# Reading a Binder Interface on a DUF1638 Protein, Change by Change

Target, a DUF1638 domain-containing protein from Rhodobacterales: MTTDATLTDTGMTPAGEGRVLLIACGALAREILAIKAANGLDHLDLKCLPAILHNHPERIVPAVRDAVETYRDAYDQLFVVYADCGTGGQLQTACAAMGVEMVAGPHCYSFFEGNEVFAARDEMTAFYLTDFLVRQFDAFVWKPLGLDRHPDLRDMYFGNYEKLVYQAQTDDPALTQKAQACAKQLGLSFERRFTGYGDLTPALTAIP

Starting binder, a 75-residue minibinder: DKSRKKAIKVVKLQAKVKKIIKVTKDKDKIKKTLEKGLEELPDIRFDDDGDDDDGPYIFLYNLYFKFQNLLQRLQ

The structures here are computed, and so is every verdict on binding; nothing was measured.

The target's site has three kinds of surface. One is a pocket edge around H54, N55, P57, C85, G86 and Y109. Another is a greasy stretch formed by L133, F140, P144, L145, L153, M156 and Y157. The third is a more polar rim, with D122, E123, M124, N160 and Y161. The binder meets them with helix 1, helix 3 and the loop before helix 3, while helix 2 adds a few contacts. Each variant below alters the parent, meaning the best design so far.

## R4I/D48H/Y57F

On the binder's helix 1, R4 forms a salt bridge with target D152 and packs against L153 and M156. D48, in a loop, has no steady contact. Y57, on helix 3, packs on N55. What happens when they become isoleucine, histidine and phenylalanine?

Result: The modelled interface improves greatly, and this variant becomes the parent. The binder shifts, and F57 now packs on H54, G86 and Y109. I4 and H48 make only slight contacts, and the D152 salt bridge is gone. A plausible reason is that an aromatic ring without a hydroxyl suits the pocket edge, but the three changes are not separated.

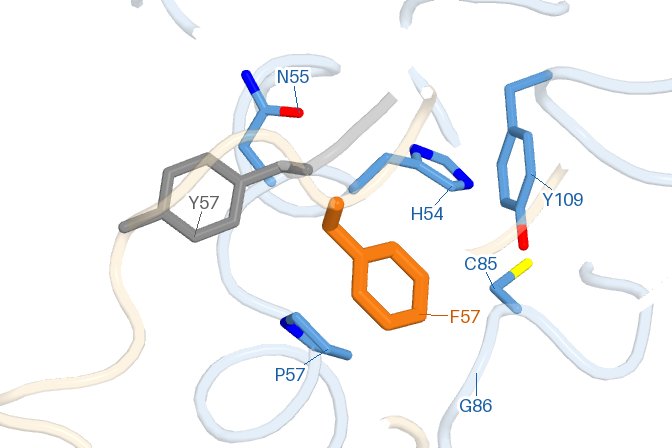
Close-up of Y57F near target residues H54, N55, G86 and Y109, with the old side chain gray, the new one orange and the target's residues blue. The close-ups each come from a single predicted structure, whose polar contacts are dashed; a bond that most other predictions lack is treated as absent in the text.

## D54E/F57L/Y61F

In the parent, loop residue D54 hydrogen-bonds to target H56, F57 sits against H54, G86 and Y109, and Y61 packs on Y109. Can a longer acid, a non-aromatic side chain and a ring without its hydroxyl replace them?

Result: The variant is predicted to bind far worse, so the parent stays. E54 loses H56, L57 touches H54 and P57, and F61 moves to C85 and G86. Leucine's lack of an aromatic ring may matter at 57, though the changes came together.

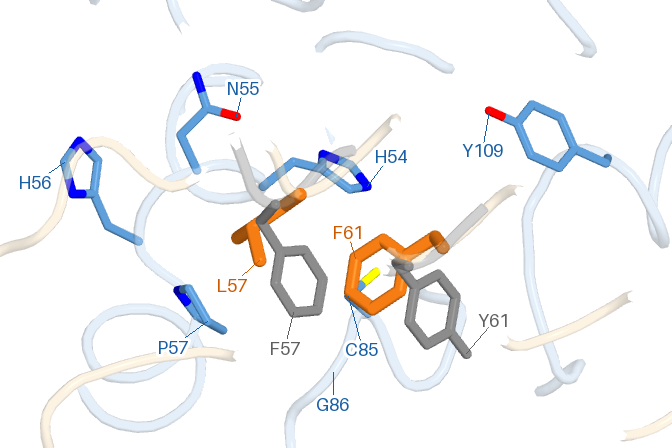
Close-up of F57L and Y61F near target residues H54, P57, C85, G86 and Y109.

## Q14D/K22L/R73K

Q14 on helix 1 packs on target N160 and Y161. K22, further along that helix, has no steady contact, and R73, near the end of helix 3, packs on D122. Do a shorter acid, a greasy residue and a different base serve as well?

Result: Predicted affinity is much lower, and the parent is kept. D14 hydrogen-bonds to Y161 but no longer packs on N160, L22 packs on R121, and K73 leaves D122 for a slight touch on E113. The likeliest weakness is a charge at 14 where a neutral side chain had been, but nothing here isolates it.

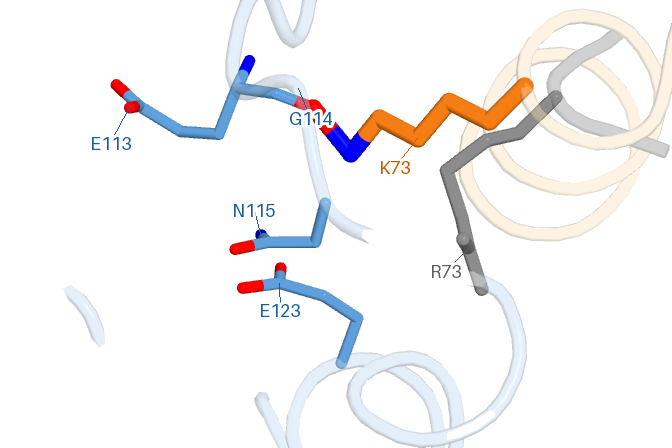
Close-up of R73K near target residues E113, G114, N115 and E123, with the old binder laid onto the new pose.

## R45V/P56M/Y61M

R45 on helix 2 only grazes target G86. P56, in the loop before helix 3, packs on P144 and L145, and Y61 packs on Y109. What do three greasy, non-aromatic replacements do?

Result: This variant underperforms the parent in silico, plainly but not drastically, and is dropped. V45 has no steady contact, M56 keeps only L145, and M61 barely reaches Y109. Losing the ring at 61 probably weakens the contact with Y109, though its share of the outcome is unknown.

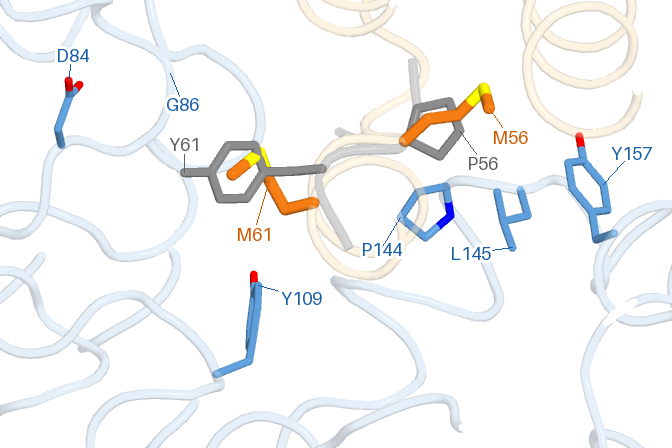
Close-up of P56M and Y61M near target residues G86, Y109, P144 and L145.

## P56A/F57N/F65S

P56 and F57 hold the contacts already described. F65, on helix 3, packs on target H107, F111 and F118. Can smaller or more polar side chains hold these places?

Result: The modelled interface deteriorates severely, and the parent stands. The binder shifts, A56 has no steady contact, N57 packs on and hydrogen-bonds to the backbone of N55, and S65 only brushes Y109. The variant probably gives up too much nonpolar surface, with no single change to blame.

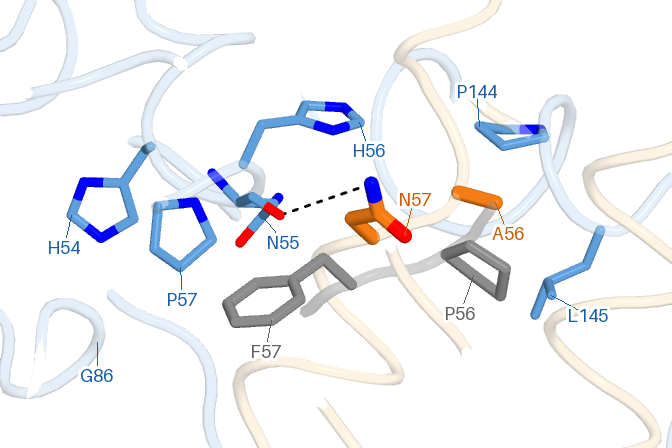
Close-up of P56A and F57N near target residues H54, N55, G86, P144 and L145.

## F57K/Y61F/L63P

F57 and Y61 are at the pocket edge, while L63, also on helix 3, just touches target Y161. What follows from a positive charge at 57, phenylalanine at 61 and proline at 63?

Result: This is predicted to be strongly deleterious, and the parent is unchanged. The model settles on no reliable placement, so the new contacts cannot be read. Proline tends to break helices, which may contribute, as may the charge at 57.

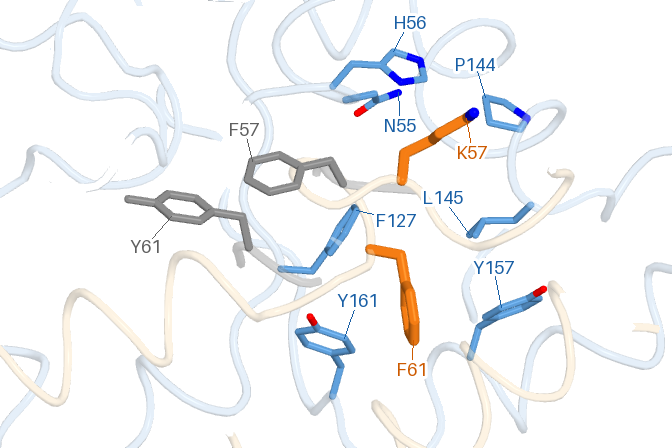
Close-up of F57K and Y61F near target residues N55, H56, F127 and L145.

## K18A/Y61V/K66E

K18 on helix 1 slightly touches target N160, and Y61 packs on Y109. K66, on helix 3, packs on M124 and Y128 and hydrogen-bonds to the backbone of A126. What if 18 shrinks, 61 loses its ring and 66 reverses its charge?

Result: The variant is predicted to bind far worse and is set aside. V61 still packs on Y109, while E66 touches E123, M124 and Y128 and hydrogen-bonds to Y128, having lost A126. An acid beside target E123 would be expected to feel repulsion, though the three changes remain entangled.

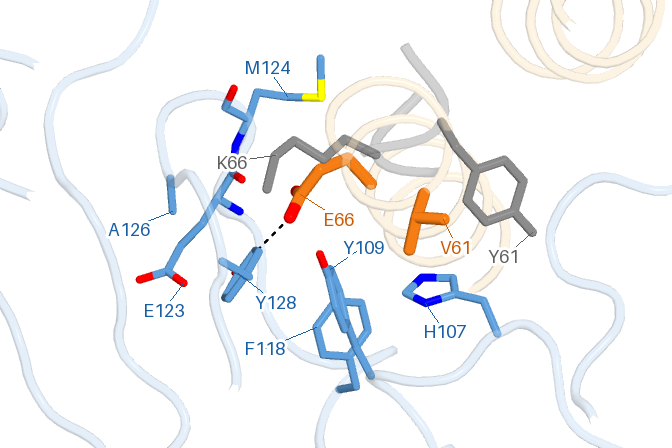
Close-up of Y61V and K66E near target residues Y109, E123, M124, A126 and Y128.

## Q14E

Here is a single change. Q14 packs on target N160 and Y161, and glutamate is nearly the same size but carries a negative charge. Does the charge matter?

Result: It appears to matter a great deal: predicted affinity falls sharply, and the parent remains. E14 packs on and hydrogen-bonds to Y161 but loses N160, and elsewhere P56 loses P144 and N69 loses F118. Since size barely changes, the added charge is the likely cause, although the contacts alone do not explain so large a drop.

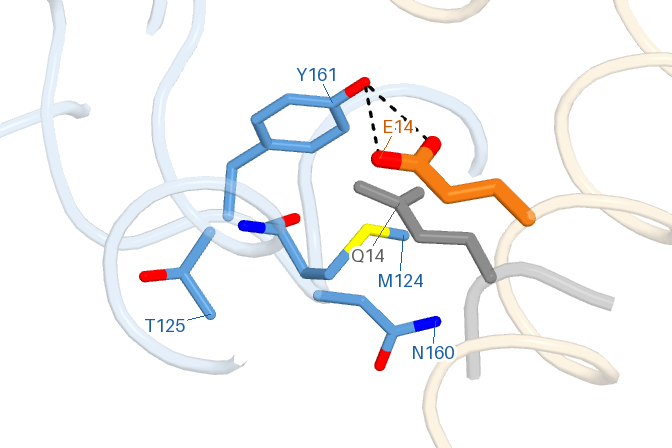
Close-up of Q14E near target residues M124, T125, N160 and Y161.

## A15Y/G55L/L70R

A15 on helix 1, G55 in the loop and L70 on helix 3 each make only a slight contact, with target N160, N55 and M124 respectively. What do two bulky residues and one positive charge add?

Result: The variant underperforms by a wide margin, and the parent holds. R70 does form a salt bridge with D122, but Y15 and L55 gain little, F57 loses G86 and Y61 loses Y109. Bulk in place of glycine may strain the loop; the trio does not show which change is responsible.

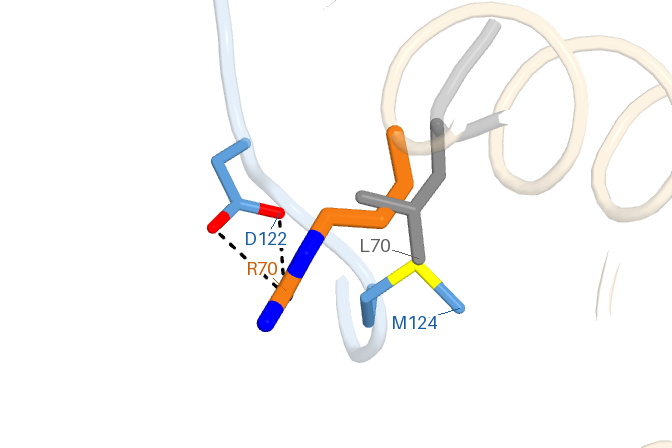
Close-up of L70R near target residues D122 and M124.

## F46N/D54N

F46, on helix 2, has no steady contact. D54 hydrogen-bonds to target H56. Does it matter if both become asparagine?

Result: The pair is predicted to be neutral, so the parent is retained. N54 keeps the hydrogen bond to H56 and packs on it, while N46 still touches nothing steadily. Asparagine is close to aspartate in size and polarity, which probably explains the tolerance at 54.

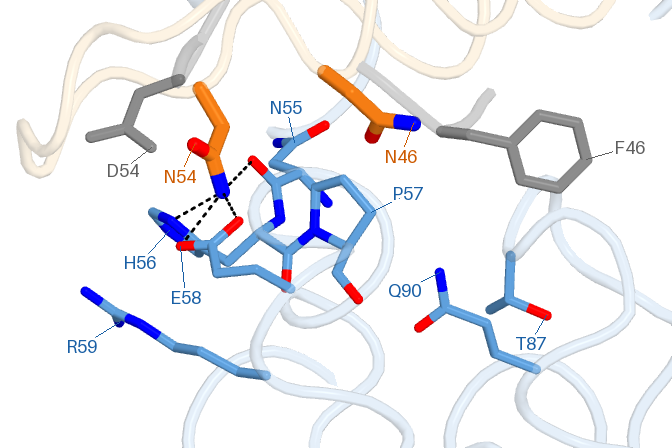
Close-up of F46N and D54N near target residues N55, H56, P57 and E58.

## Q14Y/K22P/L63R

Position 14 now receives a large aromatic residue, against target N160 and Y161. K22, which has no steady contact, becomes proline, and L63, slightly touching Y161, becomes arginine. Will the binder still settle?

Result: It does not: no trustworthy placement emerges, the predicted loss is large, and the parent stays. Proline within helix 1 is a plausible culprit, since it disfavors helices, but the other two changes cannot be cleared.

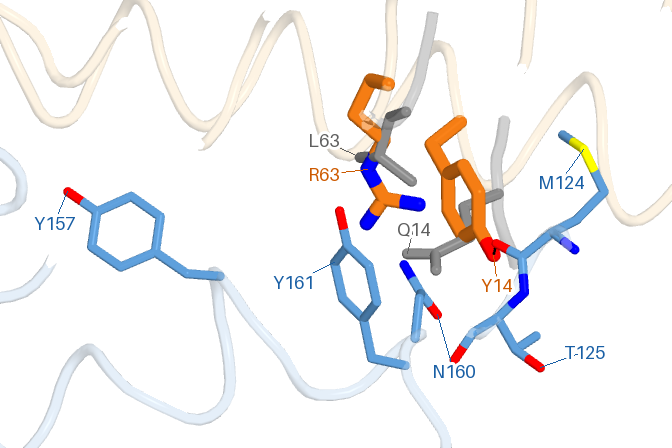
Close-up of Q14Y and L63R near target residues M124, Y157, N160 and Y161.

## K18D/F46L/G55L

K18 and G55 make slight contacts with target N160 and N55, and F46 makes none that is steady. What do a reversed charge and two leucines do?

Result: The modelled interface becomes far worse, and the parent is kept. D18 packs on M124, L46 grazes P57 and G86, L55 has no steady contact, and I58 loses F140. Leucine for glycine may again burden the loop, but this variant does not isolate it.

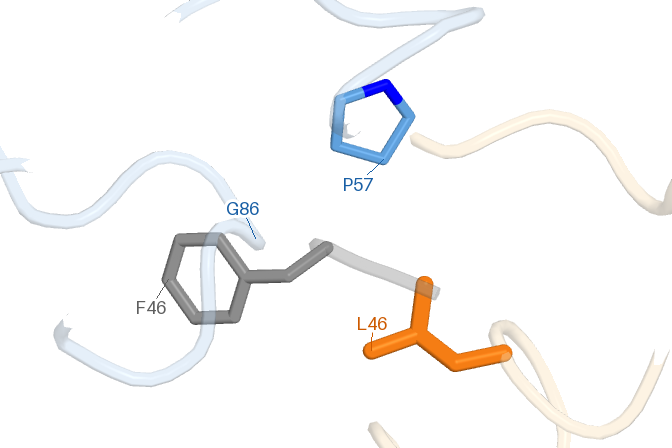
Close-up of F46L near target residues P57 and G86, with the old binder laid onto the new pose.

## P42Q/R73E

P42 on helix 2 has no steady contact. R73 packs on target D122, an acid. What happens with glutamine at 42 and an acid at 73?

Result: The variant outperforms the parent in silico by a plain margin and replaces it. Q42 lightly touches G86, and E73 leaves D122 for a slight touch on A120. Charge alone would argue against E73, so the contacts do not explain the gain, and the two changes are not separated.

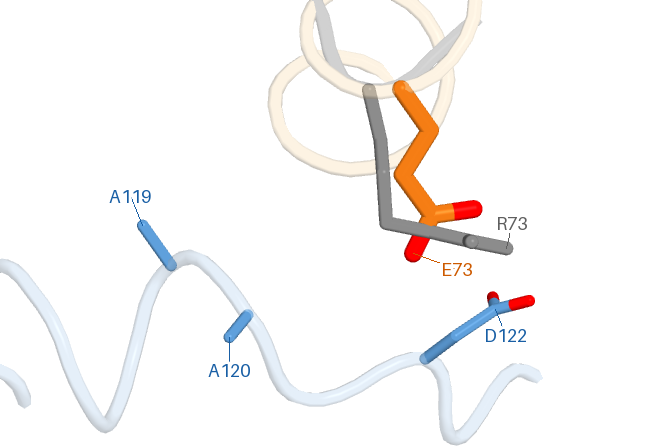
Close-up of R73E near target residues A119, A120 and D122.

## L70R

The new parent carries Q42 and E73, and its L70 has no steady contact. Arginine at 70 has been seen before, alongside two other changes. What does it do alone?

Result: Predicted affinity is plainly higher, and the variant becomes the parent. R70 packs on target D122 and M124 and forms a salt bridge with D122. The pairing of opposite charges is the likely reason.

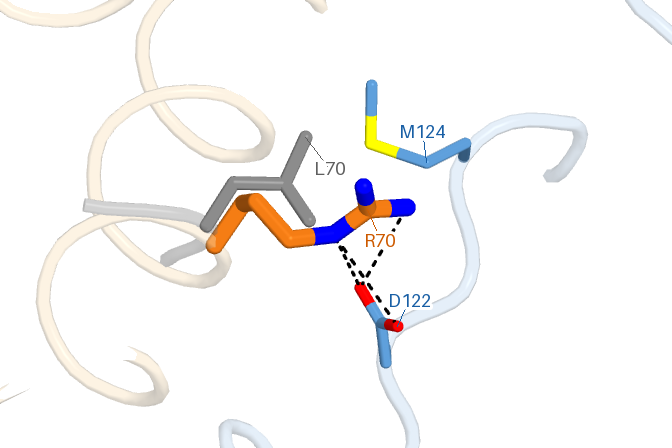
Close-up of L70R near target residues D122 and M124.

## I8R/K18N/D49A

I8 on helix 1 packs on target M156, K18 hydrogen-bonds to N160, and loop residue D49 has no steady contact. Can a charge replace the greasy residue while the other two side chains shrink?

Result: The variant is predicted to bind much worse, and the parent stays. R8 and N18 make only slight contacts, with M156 and M124, while A49 packs on E58. S3, I4 and Q14 lose contacts too. Arginine probably suits the greasy M156 surface poorly, but it is not tested alone.

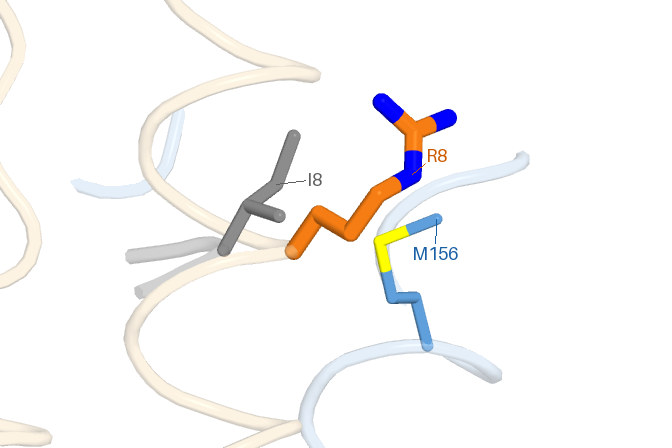
Close-up of I8R near target residue M156.

## F57Q/F67V

F57 packs on target H54 and N55, and F67, on helix 3, lightly touches M124. Can a polar residue and a smaller greasy one stand in?

Result: The modelled interface deteriorates badly, and the parent is unchanged. The binder shifts, Q57 keeps only N55, V67 has no steady contact, and D1 loses its salt bridge with R149. Losing the ring at 57 is a likely contributor, with F67V unresolved.

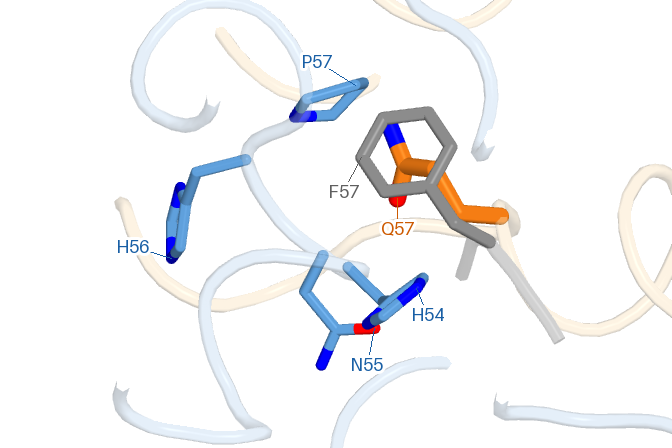
Close-up of F57Q near target residues H54, N55, H56 and P57.

## I8R/V23A

I8R returns, now with V23A, a change on helix 1 at a residue without steady contact. Does I8's place against target M156 tolerate arginine in this company?

Result: The variant is predicted to be deleterious, by a plain margin, and the parent remains. R8 still packs on M156, so contact alone does not account for the loss. A charge on a greasy surface is a reasonable suspect, but V23A may contribute.

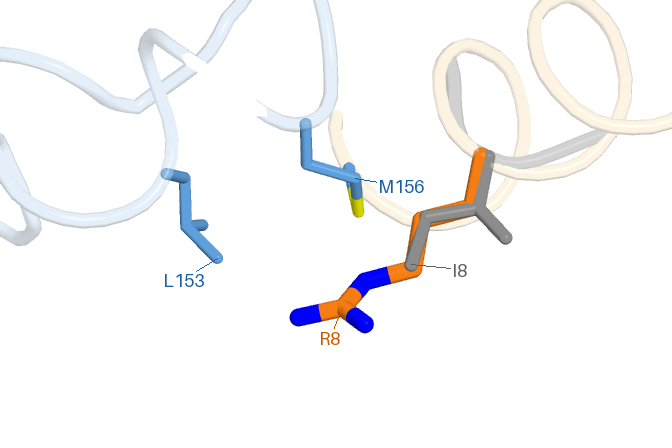
Close-up of I8R near target residues L153 and M156.

## R45H

R45 on helix 2 packs on target P57 and hydrogen-bonds to the backbone of C85. Can histidine do the job?

Result: The change is predicted to be neutral, and the parent is kept. H45 packs on P57 and G86 but loses the C85 hydrogen bond. Histidine's ring can still cover P57, which may offset that loss.

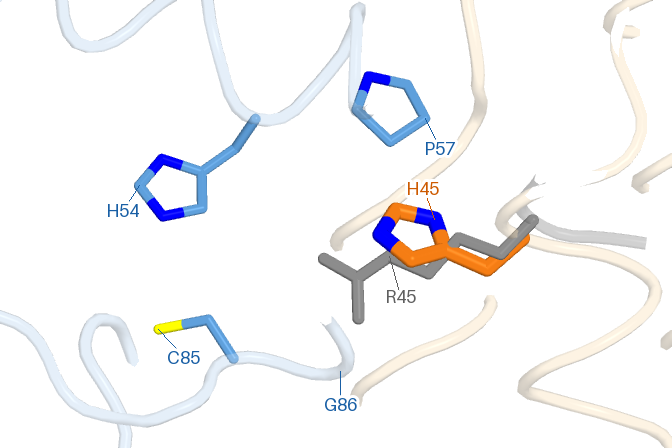
Close-up of R45H near target residues H54, P57, C85 and G86.

## The best design

The overall best is the L70R variant, carrying R4I, D48H, Y57F, P42Q, R73E and L70R. It is predicted to bind far better than the starting binder.

Best binder: DKSIKKAIKVVKLQAKVKKIIKVTKDKDKIKKTLEKGLEELQDIRFDHDGDDDDGPFIFLYNLYFKFQNRLQELQ

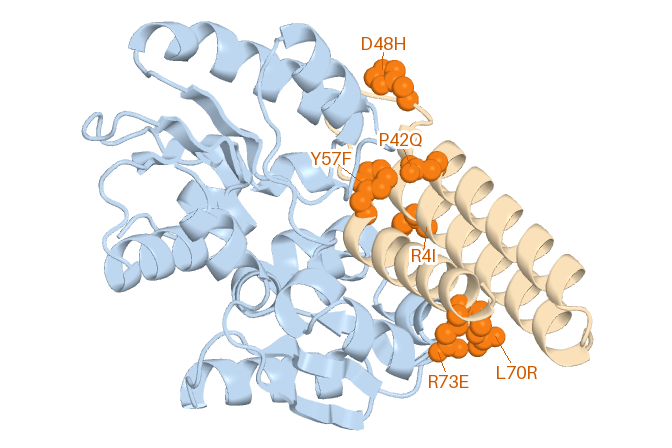
The whole final complex, with the target pale blue, the binder pale orange and the side chains that differ from the start as orange spheres.

## What this target wants from a binder

The predictions favor an aromatic residue at 57, against H54 and N55. Phenylalanine came in with a large gain, and leucine, asparagine, lysine and glutamine all appeared in losing variants, though always with other changes. Tyrosine at 61 and phenylalanine at 65 also look worth keeping, on similarly shared evidence.

Along the greasy stretch, I8 faces M156 and P56 faces P144 and L145. Nonpolar side chains seem to suit both, and arginine at 8 is best avoided.

On the polar rim, the clearest single-change lessons are to keep neutral glutamine at 14, near N160 and Y161, and to place arginine at 70, where it can pair with D122. K66 is best left positive near E123. Glutamate at 73 is accepted in the best design, for reasons the contacts leave open.

Positions 45 and 54 have some freedom: histidine and asparagine, respectively, are predicted to be neutral there. Proline inside helices 1 and 3, and leucine in place of G55, appear only in variants with large predicted losses, so both are sensible to avoid, if not proven harmful by themselves.